Design review of a minibinder against a putative rRNA methyltransferase H

The target was a putative ribosomal RNA large subunit methyltransferase H from Thermoplasmata, possibly just one domain of it.

Target sequence: MLKIVCRGKMKEHFYRNAEEEYRKRIEKFIPIEITERDAAAHHRCTYHIYLDERGEEMDSRSFSHLLKELLLHHKTICFFIGGWEGFTERERERADRILSLSKMTFPYQLCRVVLLEQIYRALTMIKGISYQK

Starting binder, 74 residues: SKEDDKAASDAIAVLIIAALVTGRQEYKDGVKEERKSAKGDMKKIYKQAVKAAKKYMKKEGLPVPASLDLDDDN

Computed backbone of the complex, before any changes:
């Protein structure tokens, strides 16, 4: 399963609607949970991906290859999204991987939705499915 | 349904914002894929999405171009 662990809140209905749309699409491939409880010890993650601007930037094809490999070996893949303050050094040391969606800073709510779109895109590549209906 | 059309419009709007902020082709490609998969009148859904993208770019303090140039034929 996938878990998206968020340090902040989604306040705007616009961003909530977009997030829910991608969550529903992802749920058709794999169970996904989105939570604003950010304590890693409560999530039983087997693989920890932290999103940080200083992380490794990947194109969508490289990300799909990574996700495919992780799904073969890990039961619970967790993505951690920090707030505007980011993550401490100790928090980053818990990561198995540190990734960046873009070297440009996204607003927090946009970052949550973009992550879900990238996960959905990766899953469609893994399954050979078009975005098309 | 109207709810499904709104969700599609908001999903497209987020991709438009991401495309403009990053300049990355994969987000532009995502907009094209969303336009193909959307239910209902695609012109209306896309028009709503452009409006929403402009609105939320302004709220986030992001520069809003005079035209959201995702239809690059030139």
């Amino acid at each position: 399963m996938l878990k998206i662990v968020c340090r902040g809140k989604m306040k705007e209905h616009f961003y909530r609607n977009a997030e829910e749309e991608y969550r529903k699409r992802i749920e058709k491939f794999i169970p996904i949970e989105i939570t604003e409880r950010d304590a890693a010890a409560h999530h039983r993650c087997t693989y920890h991906i932290y999103l940080d601007e200083r992380g490794e930037e990947m194109d969508s094809r490289s990300f799909s290859h990574l996700l495919k490999e992780l799904l073969l070996h890990h039961k619970t893949i967790c993505f951690f999204i920090g707030g505007w303050e980011g993550f401490t050094e100790r928090e980053r040391e818990r990561a198995d991987r540190i990734l960046s969606l873009s070297k440009m800073t996204f607003p927090y709510q946009l970052c949550r939705v973009v992550l879900l779109e990238q996960i959905y895109r990766a899953l469609t590549m893994i399954k050979g499915i078009s975005y098309q209906k | 349904s109207k709810e499904d059309d709104k969700a599609a419009s908001d999903a497209i709007a987020v991709l438009i914002i991401a495309a403009l902020v990053t300049g990355r082709q994969e987000y532009k490609d995502g907009v094209k894929e969303e336009r193909k998969s959307a239910k209902g009148d695609m012109k209306k859904i896309y028009k709503q999405a452009v409006k929403a993208a402009k609105k939320y770019m302004k709220k986030e303090g992001l520069p809003v171009p005079a035209s959201l140039d995702l239809d690059d034929d030139n």

The site combined hydrophobic target residues, including Phe14, Tyr22, Phe106, Leu110 and Val114, with polar ones such as Glu12, Arg25, Gln118 and Arg121. All structures and binding outcomes here came from computational prediction, not measurement. Substitutions refer to the binder, and each mutant was built on and compared with the best design so far.

The first mutant was E26L + E34D. The backbone of binder Glu26 had hydrogen-bonded to target Arg121, while Glu34 had bonded to target Tyr22 and formed a salt bridge with Arg25. Predicted affinity decreased sharply, and no reliable complex emerged. Aspartate may have been too short to reach those partners, though the leucine could also have been responsible.

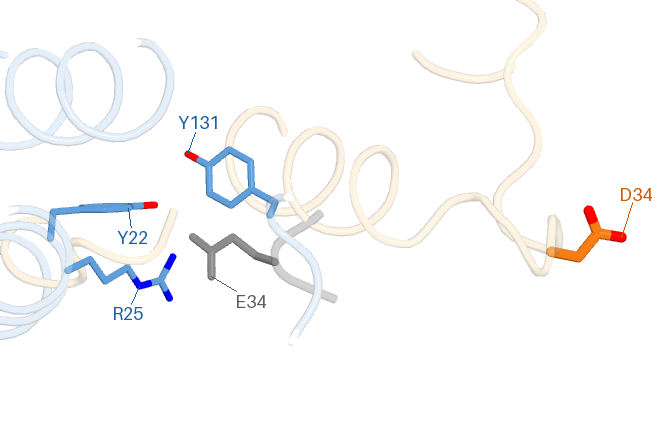
E34D overlaid on the earlier pose near target Tyr22, Arg25 and Tyr131, with the old side chain gray, the new one orange and target residues blue. Throughout, dashed lines are the polar contacts of just the one model drawn; only those that persist from model to model count as bonds in the text.

E34D + K59N shortened the same glutamate and replaced a lysine that had paired with target Glu12. A large decrease in predicted affinity followed, with the binder's placement uncertain. Weakening salt bridges at both ends of the site was a plausible cause.

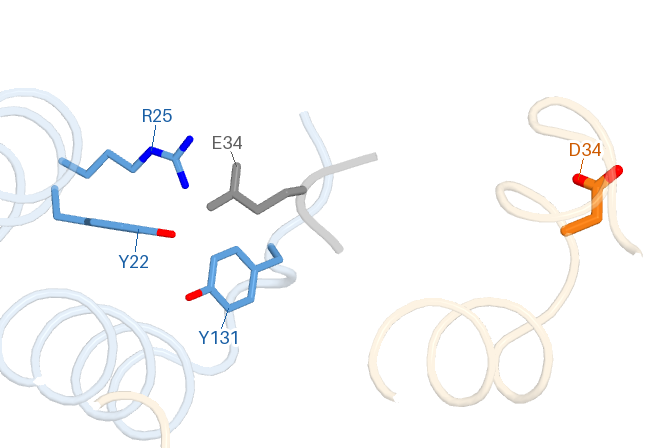
E34D overlaid on the earlier pose near target Tyr22, Arg25 and Tyr131.

In A18E + T22I + K36W, the original alanine and threonine had rested on target Phe106, and the lysine on Gln132. Predicted affinity decreased steeply. There was no dependable structure to inspect, but burying a carboxylate beside a phenyl ring would probably be costly.

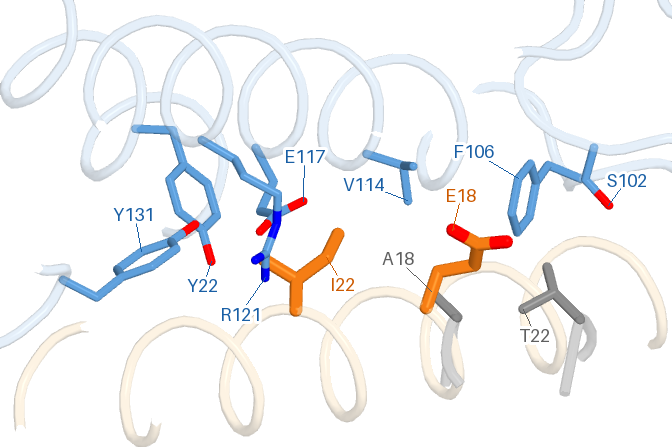
T22I and A18E overlaid on the earlier pose, with target Phe106, Val114 and Glu117.

Next came R24D + E26G + A52E. Binder Arg24 had paired with target Glu57 and bonded to the backbone of Met58 and Leu101, Glu26 had bonded to Arg121, and Ala52 had grazed Phe14. Predicted affinity decreased. Binder Asp24 found no lasting partner, Gly26 only brushed target Ser60 and Arg121, and Glu52 still grazed Phe14. Binder Tyr27 gained packing on target Phe106, apparently too little to offset the lost polar contacts.

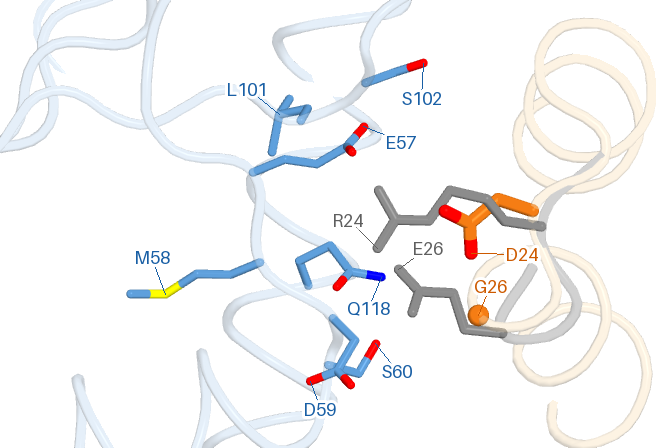
R24D and E26G near target Glu57, Met58, Ser60 and Leu101.

A13T + D29Y + E60L replaced an alanine lying on target Phe14, an aspartate at the fringe of Arg121, and a glutamate that bonded to Tyr15 and touched Pro107. The mutant showed a large decrease in predicted affinity and no settled binding mode. Crowding or the loss of a hydrogen-bonding group might explain it.

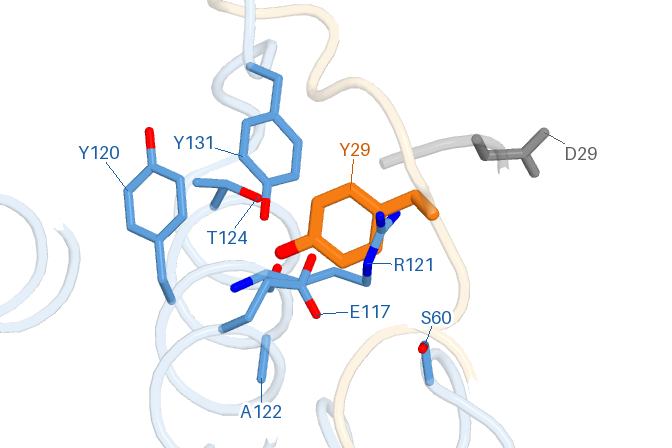
D29Y overlaid on the earlier pose near target Tyr120, Arg121 and Tyr131.

K36S + K39Y removed one lysine that leaned on target Gln132 and another with no persistent contact. Predicted affinity decreased greatly, and the complex could not be modelled reliably. Such sparse contacts did not explain the effect.

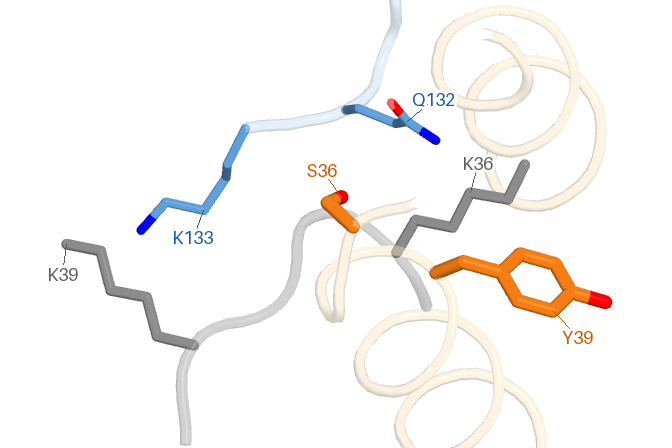
K36S and K39Y overlaid on the earlier pose near target Gln132 and Lys133.

A11I + R24E enlarged an alanine touching target Tyr22 and reversed the charge of the arginine bound to Glu57, Met58 and Leu101. Predicted affinity increased, and both substitutions were kept. Binder Ile11 packed against target Ala18, Glu21 and Tyr22, whereas Glu24 merely skimmed Lys103. Binder Glu26 gained a bond to target Gln118 and Tyr56 reached Tyr15, though Glu60 lost its bond to that tyrosine. Fuller packing by isoleucine seemed the likelier benefit, but it was not tested alone.

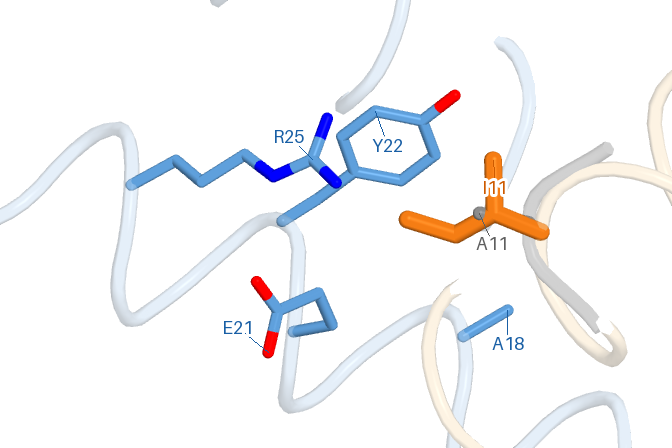
A11I among target Ala18, Glu21, Tyr22 and Arg25.

D10W + G30W put tryptophans in place of an aspartate, which had touched target Phe14 and bonded to Asn17, and a glycine without regular contacts. Predicted affinity decreased heavily, leaving no credible pose. Either ring may have been too bulky.

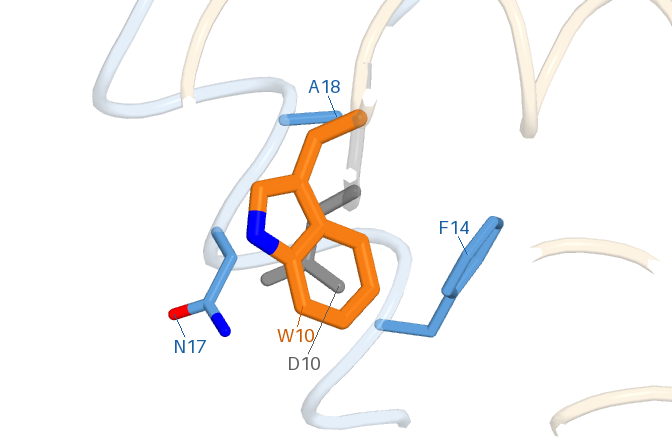
D10W near target Phe14, Asn17 and Ala18.

E26Q + E34I neutralized two glutamates. Binder Glu26 had bonded to target Ser60 and Gln118, close to the like-charged Glu117, and Glu34 had paired with Arg25. The result was a large decrease in predicted affinity. Binder Gln26 held target Ser60 but not Gln118, and Ile34 rested on Lys133. The lost polar contacts may have outweighed any relief from repulsion.

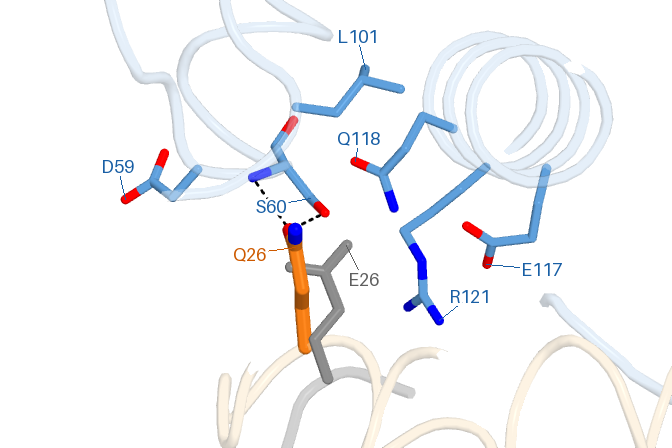
E26Q near target Ser60, Glu117, Gln118 and Arg121.

I11L + A18H altered the isoleucine packed on target Ala18, Glu21 and Tyr22, and an alanine now just within reach of Leu110 and Val114. Predicted affinity decreased sharply, with no trustworthy arrangement of the chains. Leucine's different branching or histidine's size could have spoiled the fit.

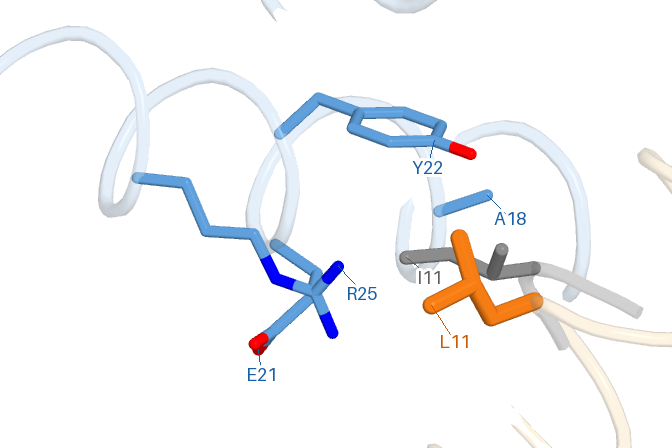
I11L near target Ala18, Glu21, Tyr22 and Arg25.

A18P + Y27F changed that alanine again, along with a tyrosine lying on target Val114. A steep decrease in predicted affinity came with an unresolved pose. Proline lacks a backbone amide hydrogen and probably disturbed the first helix, although the missing tyrosine hydroxyl may have mattered too.

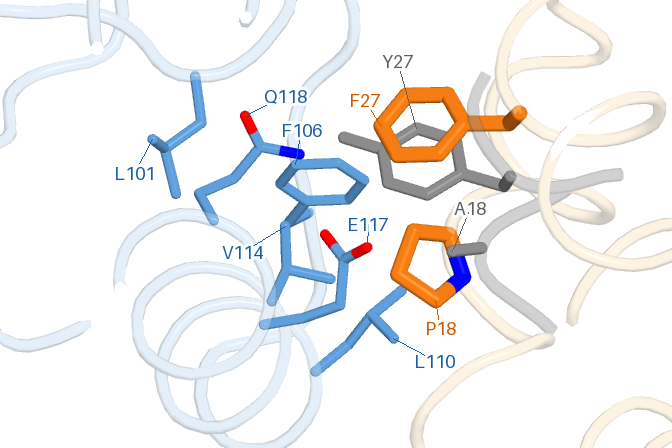
Y27F and A18P overlaid on the earlier pose near target Phe106, Val114 and Gln118.

I11L + T22S + E34D made conservative changes to the binder residues facing target Tyr22, Phe106 and Arg25, respectively. Predicted affinity decreased greatly, and no convincing complex formed. The result suggested that shape and reach mattered even within a chemical class.

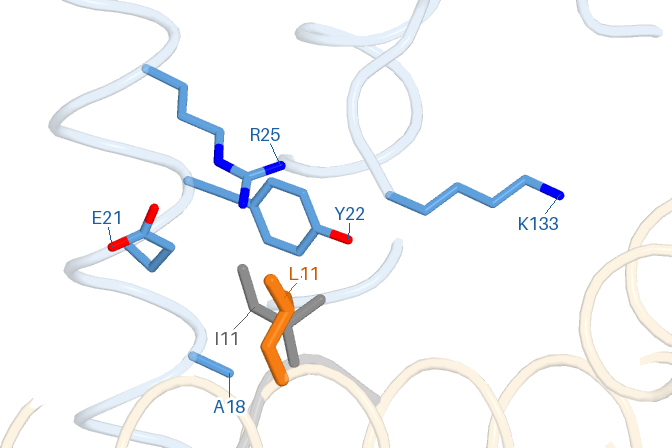
I11L near target Ala18, Glu21 and Tyr22.

T22N + E26G replaced the threonine on target Phe106 and the glutamate bonded to Ser60 and Gln118. Predicted affinity showed a large decrease. Binder Asn22 stayed on target Phe106 and added a bond to Ser102, but Gly26 offered only a backbone bond to Arg121. Losing the glutamate's bonds, with glycine loosening the helix, was a possible cause.

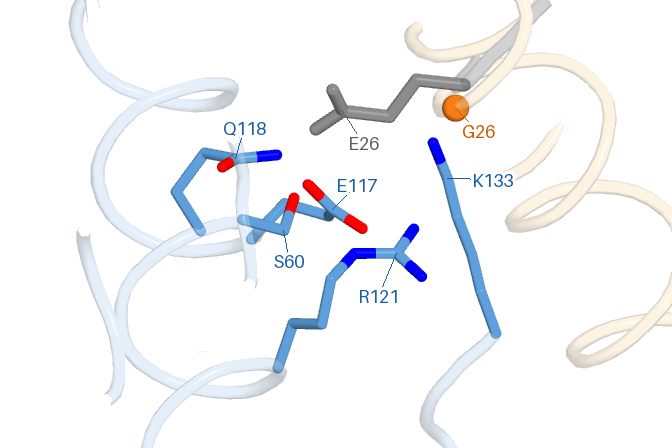
E26G near target Ser60, Gln118 and Arg121.

Y56Q + S67D exchanged a tyrosine packed on target Glu12, Phe14 and Tyr15, and a loop serine with no stable contact. Predicted affinity increased, and this became the best design so far. Binder Gln56 still lay on target Phe14 and Tyr15, while Asp67 remained unengaged. Binder Glu60 and Glu26 regained bonds to target Tyr15 and Arg121, respectively, though Asp10 lost its bond to Asn17. The slimmer glutamine may have let the helices settle differently.

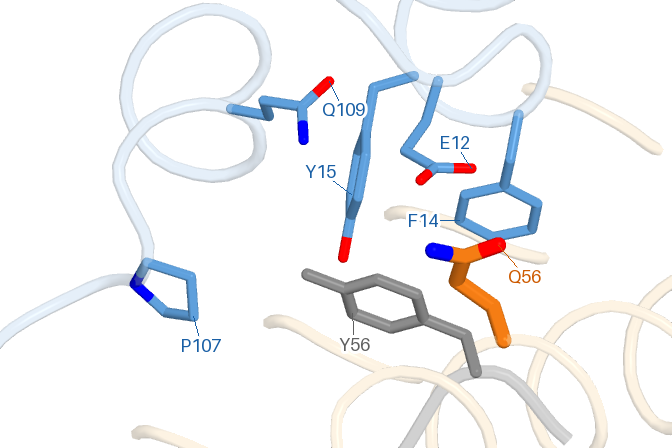
Y56Q near target Glu12, Phe14 and Tyr15.

In L15F + A53E, the leucine had packed on target Glu117 and the alanine had lightly met Phe14. Predicted affinity decreased steeply, and the binder's position became uncertain. Perhaps there was no room for a ring at one position or a charge at the other.

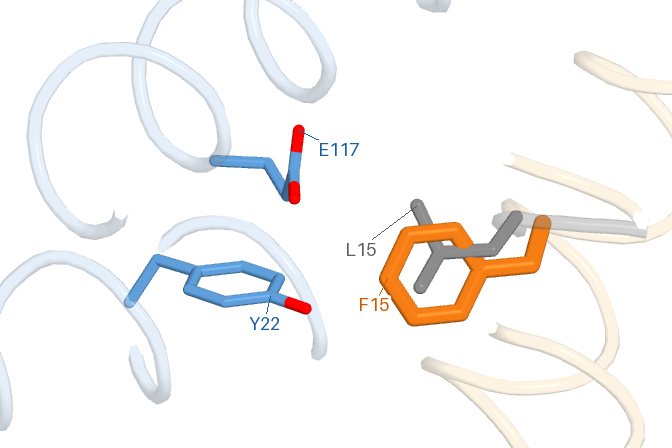
L15F near target Tyr22 and Glu117.

D10Y + Q56H introduced rings where aspartate had touched target Asn17 and glutamine had covered Phe14 and Tyr15. There was a large decrease in predicted affinity, without a usable pose. Together with the earlier tryptophan, this hinted that binder position 10 had little space.

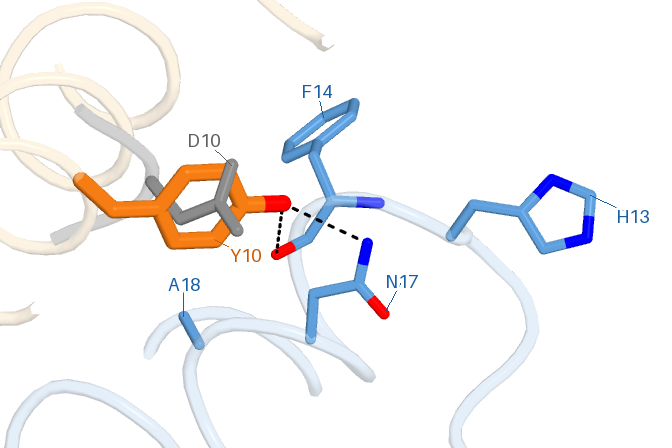
D10Y near target Phe14, Asn17 and Ala18.

E34A + Q56N trimmed the glutamate paired with target Arg25 and the same glutamine on Phe14 and Tyr15. Predicted affinity decreased. Binder Asn56 kept that packing and bonded to target Tyr15, but Glu60 lost its own bond there. Binder Ala34 made no steady contact, and Glu26 lost a salt bridge to target Arg121. Giving up both charge pairs with little in return probably contributed.

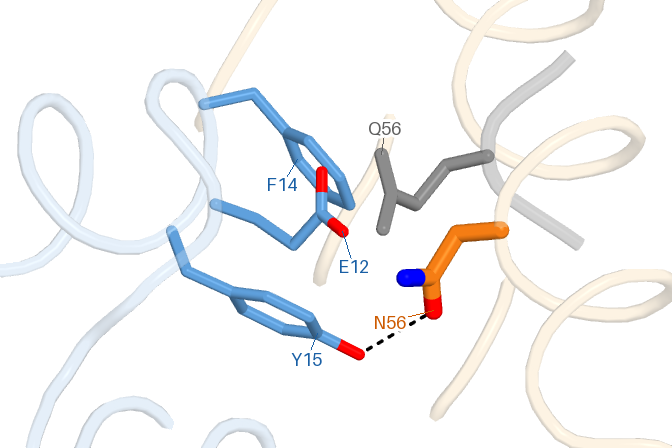
Q56N near target Glu12, Phe14 and Tyr15.

L20E + E24R + E34Y changed a leucine with no consistent partner, a glutamate grazing target Ser102, and the glutamate paired with Arg25. Predicted affinity increased, and all three were carried forward. Binder Arg24 recovered its bonds to the backbone of target Met58 and Leu101 and added Gln118. Binder Tyr34 packed on target Lys133, Glu20 stayed free, and Tyr27 gained a bond to Glu117. The restored arginine plausibly made up for the Arg25 salt bridge and the bonds that binder Glu26 lost to target Arg121.

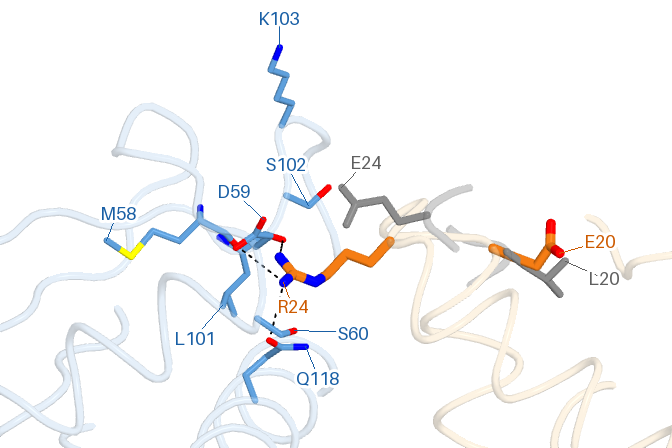
E24R and L20E near target Met58, Leu101 and Gln118.

A18Y + V21R + Q56N replaced the alanine skirting target Leu110 and Val114, a valine packed on Phe106 and Leu110, and the glutamine now bonded to Glu12 and lying on Phe14. Predicted affinity decreased sharply. Binder Tyr18 packed on target Phe106, Leu110 and Val114 and bonded to the Leu101 backbone, Arg21 lay on Phe106 and Pro107, and Asn56 kept only Phe14. Binder Thr22 lost target Phe106 and Arg24 lost Gln118, suggesting that the added bulk displaced its neighbors.

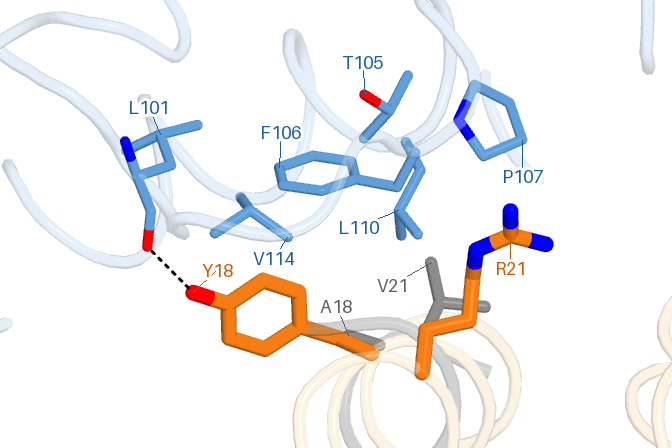
V21R and A18Y near target Leu101, Phe106, Leu110 and Val114.

The best design overall came from L20E + E24R + E34Y and differed from the start by A11I + L20E + E34Y + Y56Q + S67D. Its predicted affinity was far higher, and its interface was modelled with confidence.

Final sequence: SKEDDKAASDIIAVLIIAAEVTGRQEYKDGVKEYRKSAKGDMKKIYKQAVKAAKKQMKKEGLPVPADLDLDDDN

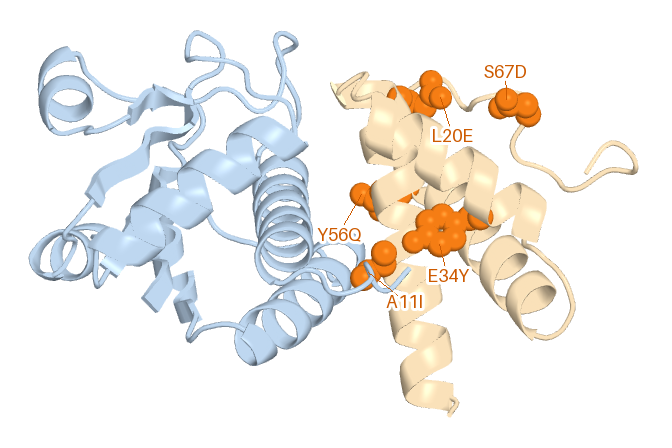
The final complex, with the target pale blue, the binder pale orange and side chains that differ from the start as orange spheres.

The predictions favored a first helix with compact, largely nonpolar side chains: binder Ile11 against target Tyr22, Ala13, Val14 and Ile17 around Phe14, and Val21 and Thr22 on Phe106. Beside these, binder Arg24, Glu26 and Tyr27 supplied hydrogen bonds around target Gln118, although the arginine was not indispensable. Binder Gln56, Lys59 and Glu60 provided long polar side chains for target Glu12 and Tyr15, and Tyr34 suited Lys133.

Since substitutions always came in groups, the cautions are tentative. The predictions disfavored replacing binder Ala18, Thr22 or Glu26, as well as rings at position 10, leucine at 11, short side chains at 34, and asparagine or histidine at 56.